The target was the gamma-soluble NSF attachment protein of flowering plants (Mesangiospermae), represented by a sequence that may cover only one domain. Its site was a largely helical surface on which alanines, larger aliphatic residues and tyrosines lay alongside charged side chains.

Target sequence: MPSTANARSILCIQAYLSAIVIYLYAHDFQQAQKCYNDCSEVQAFLNSDQNRCATKLLSAYEEGDTEEVKRIGQSSAFNHLDHVVIRLARKLPTGDLQAINKDAAADDGEEALDEDDLT

Starting sequence of the 66-residue minibinder: SDLEDDVIITLLVRKFGRQTREIRKKNGKQISPDAVLALVFKTLREAKAEAKILAPKLEAKRARNN

Predicted complex (target, then binder):
């Protein structure tokens, strides 16, 4: 007999992916990353297709790969989520990924960013 | 409708963001996996319910302007 524990684990993993999508839609990459890190401490999430999807999506954000974000957001990875969340994923990215990259680079090389703005 | 879905999205993003910040204030920086699960379902349910009230009002306003 299939266990209801497996069904609940699947719903939890789907909710984690939903939360990541919601944060990314809100232009809150830092919260999306934190959510991913927190959920990745859960063994069932680590081995899921949803974890793999979330990893690729967040990596595409970090790399500024707008086309990869679009490709992932329109993929079938989200088909089992609430229709509102699917619609959110299809609208990604909702901001300028180059600005996110500059913010990450500015954390390491703020001088370069400021120099471009000042000079 | 597209308008109702857009209202749901707006409310969902606001509600989820606010609720996660409130939990972090109470529990430090951690949000348990169970809290994330509960928030996703709760905020979706609330956003959908509120959008059903708000969206027809906005649609009527758009129809009058058109």
């Amino acid at each position: 007999m299939p266990s209801t524990a497996n069904a609940r684990s699947i719903l939890c993993i789907q909710a984690y992916l939903s939360a990541i999508v919601i944060y990314l839609y809100a232009h809150d990459f830092q919260q999306a990353q934190k959510c991913y890190n927190d959920c990745s401490e859960v063994q069932a999430f680590l081995n899921s297709d949803q974890n793999r999807c979330a990893t690729k999506l967040l990596s595409a954000y970090e790399e500024g790969d707008t086309e990869e974000v679009k490709r992932i957001g329109q993929s079938s990875a989200f088909n089992h989520l609430d229709h509102v969340v699917i619609r959110l994923a299809r609208k990604l990215p909702t901001g300028d990924l180059q600005a996110i990259n500059k913010d990450a680079a500015a954390d390491d090389g703020e001088e370069a960013l400021d120099e471009d703005d000042l000079t | 409708s597209d308008l109702e879905d857009d209202v749901i999205i707006t409310l969902l993003v606001r509600k989820f963001g606010r609720q996660t910040r409130e939990i972090r204030k109470k529990n430090g920086k951690q949000i348990s996996p169970d809290a994330v699960l509960a928030l996703v379902f709760k905020t979706l349910r609330e956003a959908k319910a509120e959008a059903k009230i708000l969206a027809p009002k906005l649609e009527a306003k758009r129809a009058r302007n058109n």

The binder met this site with two helices. The first ran from target R87 past I22 and Y23 to Q31, while the second reached from target Y16 to D82. Every structure and outcome described here was computed by a predictive model, and binding was never measured. Each design was compared with the working design, meaning the best obtained up to that point.

The first design carried T20S, in the first helix, where threonine had hydrogen-bonded to target Y23 and rested against it. Predicted affinity improved over the start. Serine kept the hydrogen bond without the packing, and the binder shifted, bringing its V13 onto target L88 and its F41 onto target A15, while its V36 left target Y16. The hydroxyl was probably the useful part of threonine, and removing the methyl may have let the helices settle better. T20S was carried forward.

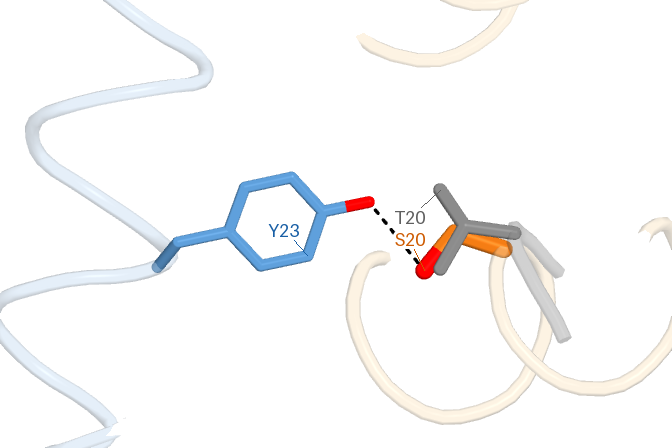
T20S beside target Y23, with the old side chain in gray, the new one in orange and the target residue in blue. The close-ups each come from a single predicted structure, whose polar contacts are dashed; the text goes by what most predictions agree on, which may be fewer bonds.

One turn earlier, F16Q replaced a phenylalanine that had lain across target A19, I22 and Y23. Put simply, the swap made the binder hold less tightly in the prediction. Glutamine retained only I22, and in the altered pose binder S20 hydrogen-bonded to target D28 instead of Y23. A flexible amide appeared to be a poor substitute for a broad ring on this nonpolar patch, and the swap was dropped.

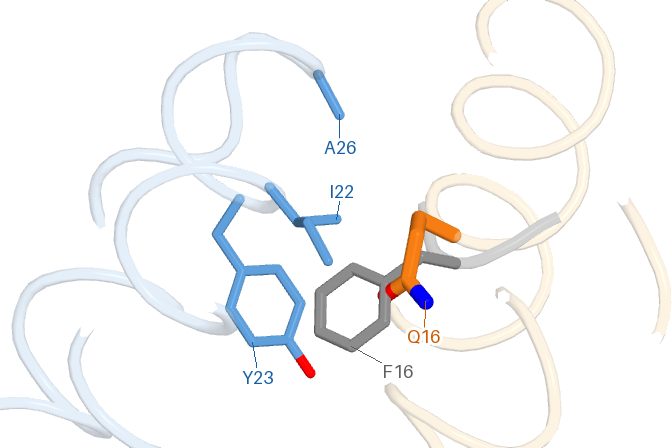
F16Q with target I22, Y23 and A26, the old binder superimposed on the new pose.

P33L altered a proline near the start of the second helix, then in contact with target Y16, D38 and C39. All told, the variant was predicted to bind much as before. Leucine kept D38 and C39 but lost Y16, while binder I9 gained target K91. Either nonpolar residue seemed adequate here, and proline stayed.

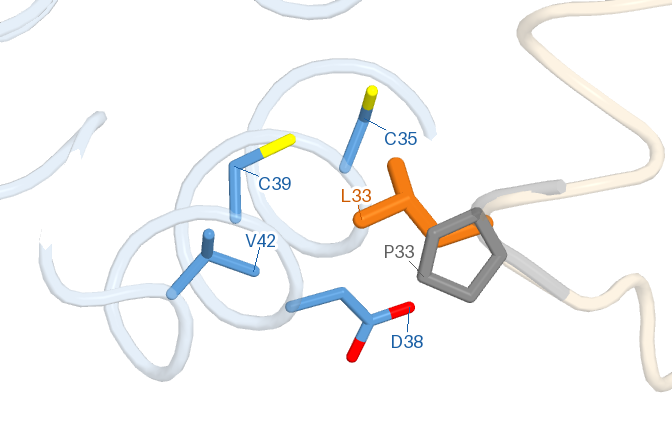
P33L with target C35, D38, C39 and V42, the old binder superimposed on the new pose.

F16R put arginine in place of the ring covering target A19, I22 and Y23. Modelled binding dropped sharply. The binder could not be placed reliably, so no contacts could be assigned to the arginine. The cost of stripping water from a charge against a nonpolar surface was a plausible cause, and phenylalanine was retained.

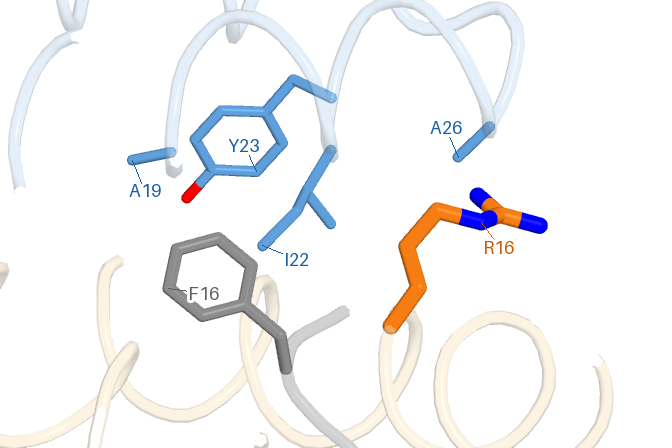
F16R with target A19, I22, Y23 and A26, the variant superimposed on the earlier design's pose.

In the second helix, L37A shortened a leucine that had touched target C12 and A15. For the binder carrying this swap, predicted association was strongly favored over the working design. Alanine kept only C12, but the pose changed: binder V36 reached target C35, binder P33 reached target E41, and binder R24 exchanged packing against target Q31 for a hydrogen bond. Leucine may have propped the helix away from a surface better suited to a methyl group. The working design became T20S/L37A.

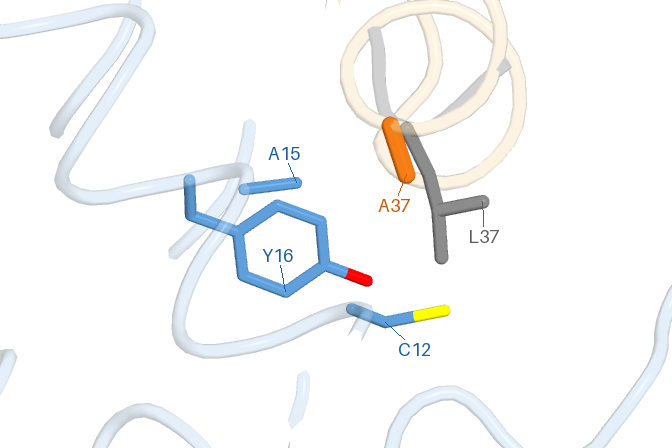
L37A with target C12, A15 and Y16, the old binder superimposed on the new pose.

F16R was then made in this new background, where phenylalanine still contacted target A19, I22 and Y23. Computed affinity showed a steep decline from the working design. Arginine lay against target Y23 and A26, abandoning A19 and I22, and as the binder moved, its second helix lost contacts around target C35, C39 and E41. The mismatch between charge and patch apparently persisted in either background, and the swap was rejected.

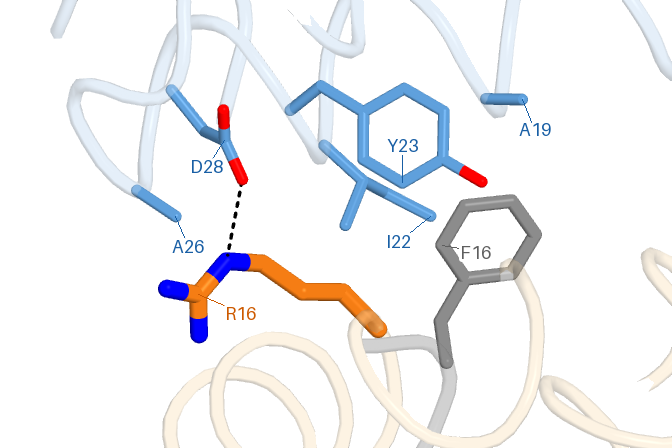
F16R with target A19, I22, Y23, A26 and D28.

L54E introduced an acid farther along the second helix, at a leucine with no persistent target contact. The binder was predicted, in short, to hold about as tightly as before. Glutamate likewise found no regular partner, which suggested that the position lay outside the interface. The swap was not kept.

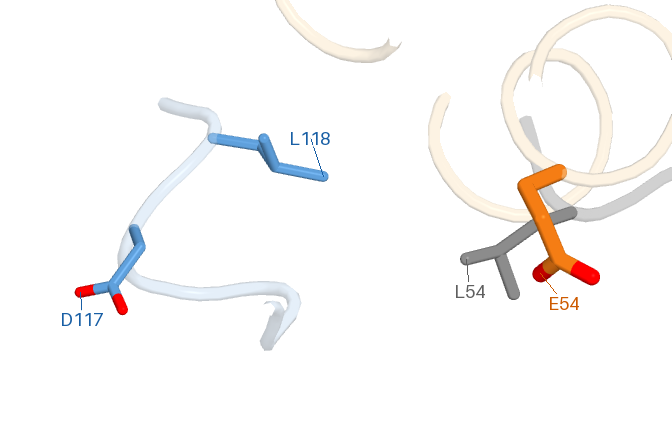
L54E with target D117 and L118.

Nearby, K57N exchanged a lysine, also without a lasting target contact, for a neutral amide. Overall, this variant bound no differently in the model. Asparagine remained clear of the target, so the charge here probably mattered little, and the working design was unchanged.

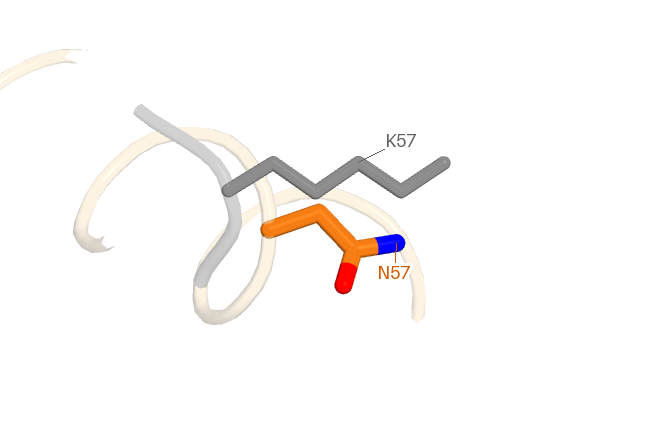
K57N, with no target residue near enough to be drawn.

P33K placed lysine where proline now touched target Y16, C39, E41 and V42. Predicted binding fell with this swap. Lysine lay against target Y16, D38 and V42 without forming a salt bridge, and binder V36 lost target C35 and C39. Since leucine had been tolerated, albeit in an earlier background, the long charged side chain was a likelier cause than the loss of proline itself. Proline was retained.

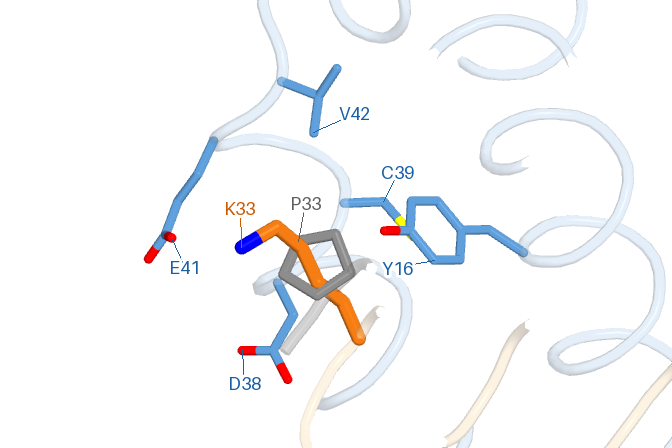
P33K among target Y16, D38, C39, E41 and V42.

T10M lengthened a first-helix residue that had no consistent partner on the target. With methionine there, modelled association was on par with the working design. The pose shifted, but methionine made no stable contact either, and its extra nonpolar surface seemed to go unused. The swap was set aside.

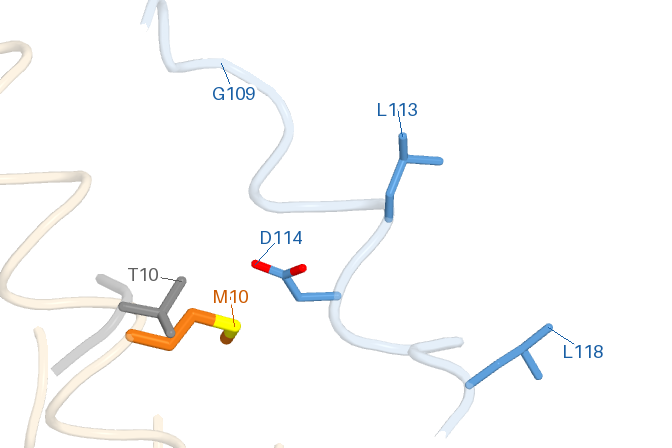
T10M with target G109, L113, D114 and L118.

D5Q neutralized an aspartate that had hydrogen-bonded to target H83 and lain against target R87 in a salt bridge. Predicted affinity showed no real departure from the working design. Glutamine kept the packing but neither polar interaction, while binder I9 gained target R87 and binder L44 gained target V84. These gains, or the neighboring binder acids D2 and D6, may have covered the loss. Aspartate stayed.

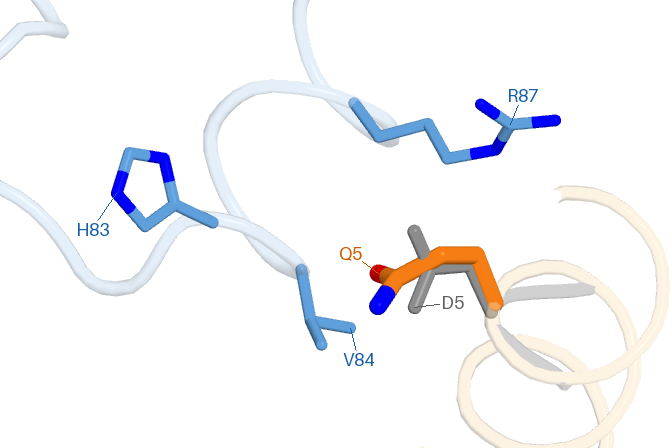
D5Q with target H83, V84 and R87.

F16V substituted a small, branched hydrophobe for the ring spanning target A19, I22 and Y23. In plain terms, the binder was expected to hold less tightly. Valine touched I22 and Y23 but not A19. In the shifted pose, binder L12 lost target I22 and binder S20 lost its hydrogen bond to Y23, although new polar contacts formed with target D28 and D38. Nonpolar character alone seemed insufficient without the reach of phenylalanine, which was kept.

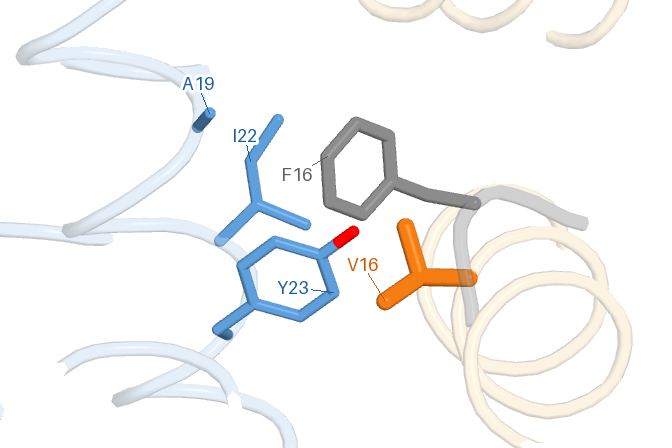
F16V against target A19, I22 and Y23.

I8A trimmed a first-helix isoleucine that had rested on target V84. All told, the variant was predicted to bind more strongly. Alanine still touched V84, and the adjacent binder I9 gained target R87 and K91, although the second helix gave up contacts near target C35 and E41. A smaller side chain may have allowed this end of the first helix to fit more closely. The working design became I8A/T20S/L37A.

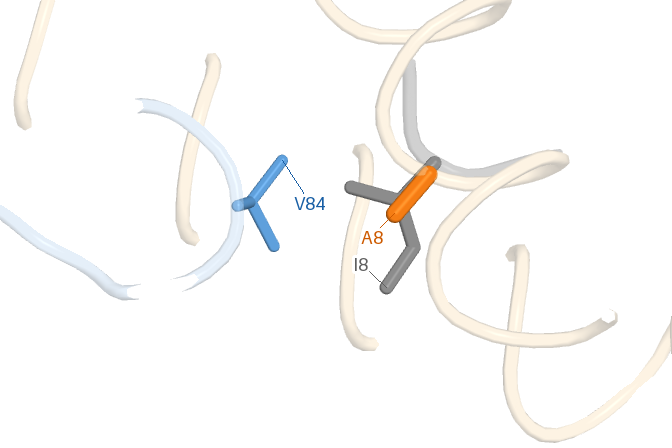
I8A beside target V84.

R24Q replaced an arginine that had hydrogen-bonded to target Y23 and Q31 and leaned on the latter. Computed binding stayed level. Glutamine only grazed those residues, and binder D5 lost its salt bridge with target R87, while binder V36 and L58 picked up target C35 and L118, respectively. The arginine's hydrogen bonds may have offered little advantage over bonds to water. The swap was not adopted.

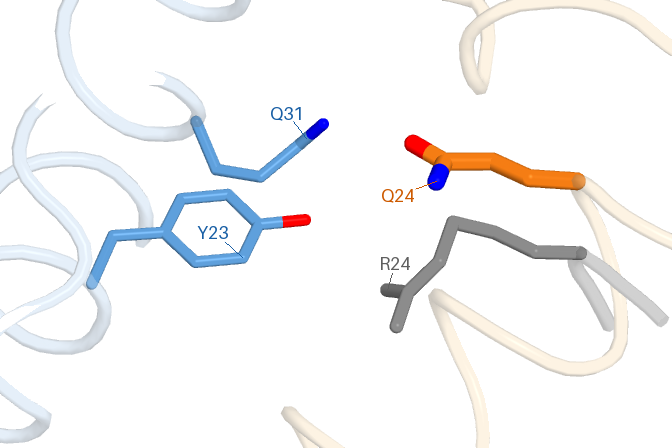
R24Q with target Y23 and Q31.

A8F installed an aromatic ring where alanine had contacted target V84. For this binder, predicted association was disfavored relative to the working design. Phenylalanine also touched V84, but the salt bridges from binder D2 to target R87 and from binder D6 to target K91 disappeared, as did the contact of binder I9 with K91. Together with the isoleucine comparison, this suggested that bulk here hindered neighboring residues. Alanine was retained.

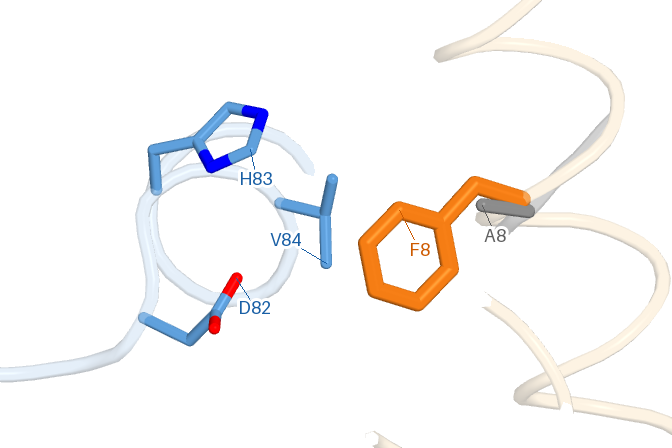
A8F with target D82, H83 and V84, the old binder superimposed on the new pose.

L44F enlarged a second-helix leucine seated against target D82, V84 and V85. Predicted affinity declined markedly. The ring kept D82 and V85 and reached target I22 but lost V84, and binder A8 lost V84 as well. The space probably accommodated a branched aliphatic group better than a wide, rigid ring, though the contacts alone did not explain the size of the effect. Leucine stayed.

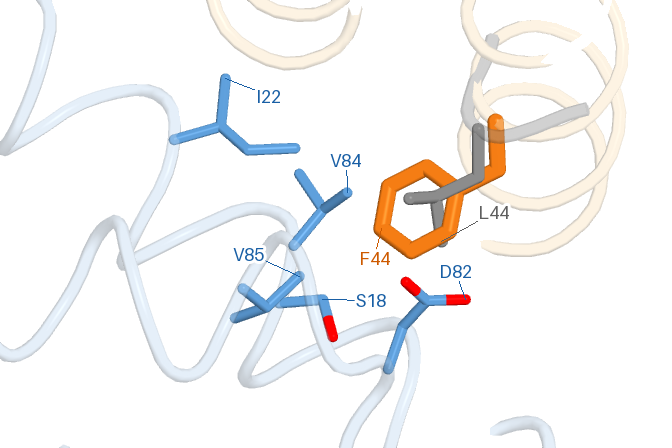
L44F among target S18, I22, D82, V84 and V85.

L12V shortened a first-helix leucine that had lain against target I22. Put simply, the modelled binder held about as well as before. Valine only brushed target I22, V84 and L88, and the salt bridges of binder D2 and D6 were lost, while binder V13 gained target L88. That neighboring contact may have compensated, but the swap was not carried forward.

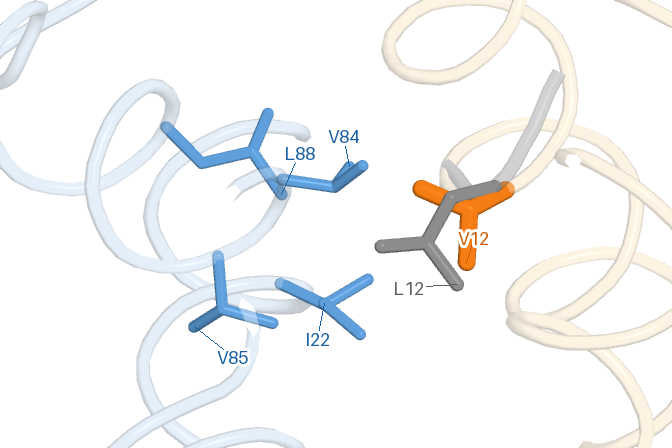
L12V with target I22, V84, V85 and L88.

R24E reversed the charge of the arginine that bonded to target Y23 and Q31. On balance, the variant was predicted to bind no differently. Glutamate kept a hydrogen bond to Q31 alone. Because positive, neutral and negative residues had fared alike, charge seemed unimportant at this position, and arginine remained.

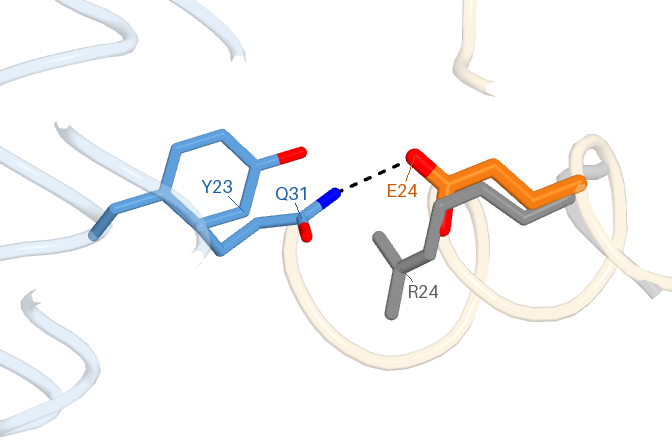
R24E with target Y23 and Q31.

The best design overall was I8A/T20S/L37A, which had a confidently modelled interface and was predicted to bind far better than the start.

Its sequence: SDLEDDVAITLLVRKFGRQSREIRKKNGKQISPDAVAALVFKTLREAKAEAKILAPKLEAKRARNN

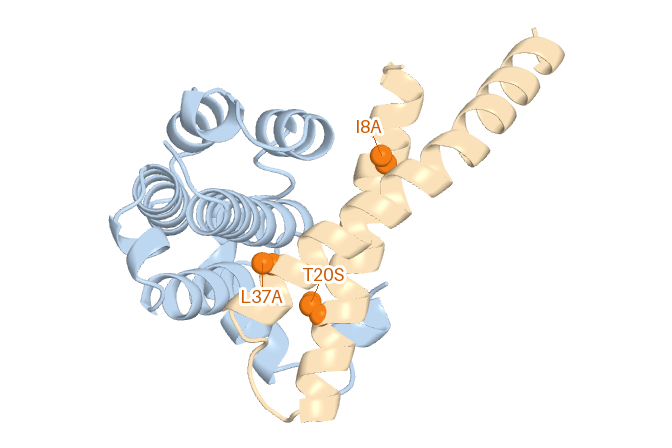
The final complex, with the target in pale blue, the binder in pale orange and the side chains changed by I8A/T20S/L37A as orange spheres.

Taken together, the predictions favored a binder with well-fitted hydrophobic anchors and small residues around them. The interface appeared to depend on phenylalanine at binder position 16, covering target A19, I22 and Y23, and on leucine at position 44, against target D82, V84 and V85. Alanine was preferred at position 8, facing target V84, and especially at position 37, facing target C12 and Y16, while serine at position 20 supplied a compact hydroxyl for target Y23. Binder I9, V13, V40 and F41 added nonpolar packing, and binder D2, D6 and K48 paired with target charges, but none of these was varied. Binder positions 5, 10, 12, 24, 54 and 57 tolerated the swaps tried without benefit. The changes to avoid, according to the predictions, were a polar, charged or small residue at position 16, phenylalanine at 44, lysine in place of a nonpolar residue at 33, and bulky side chains at 8 and 37.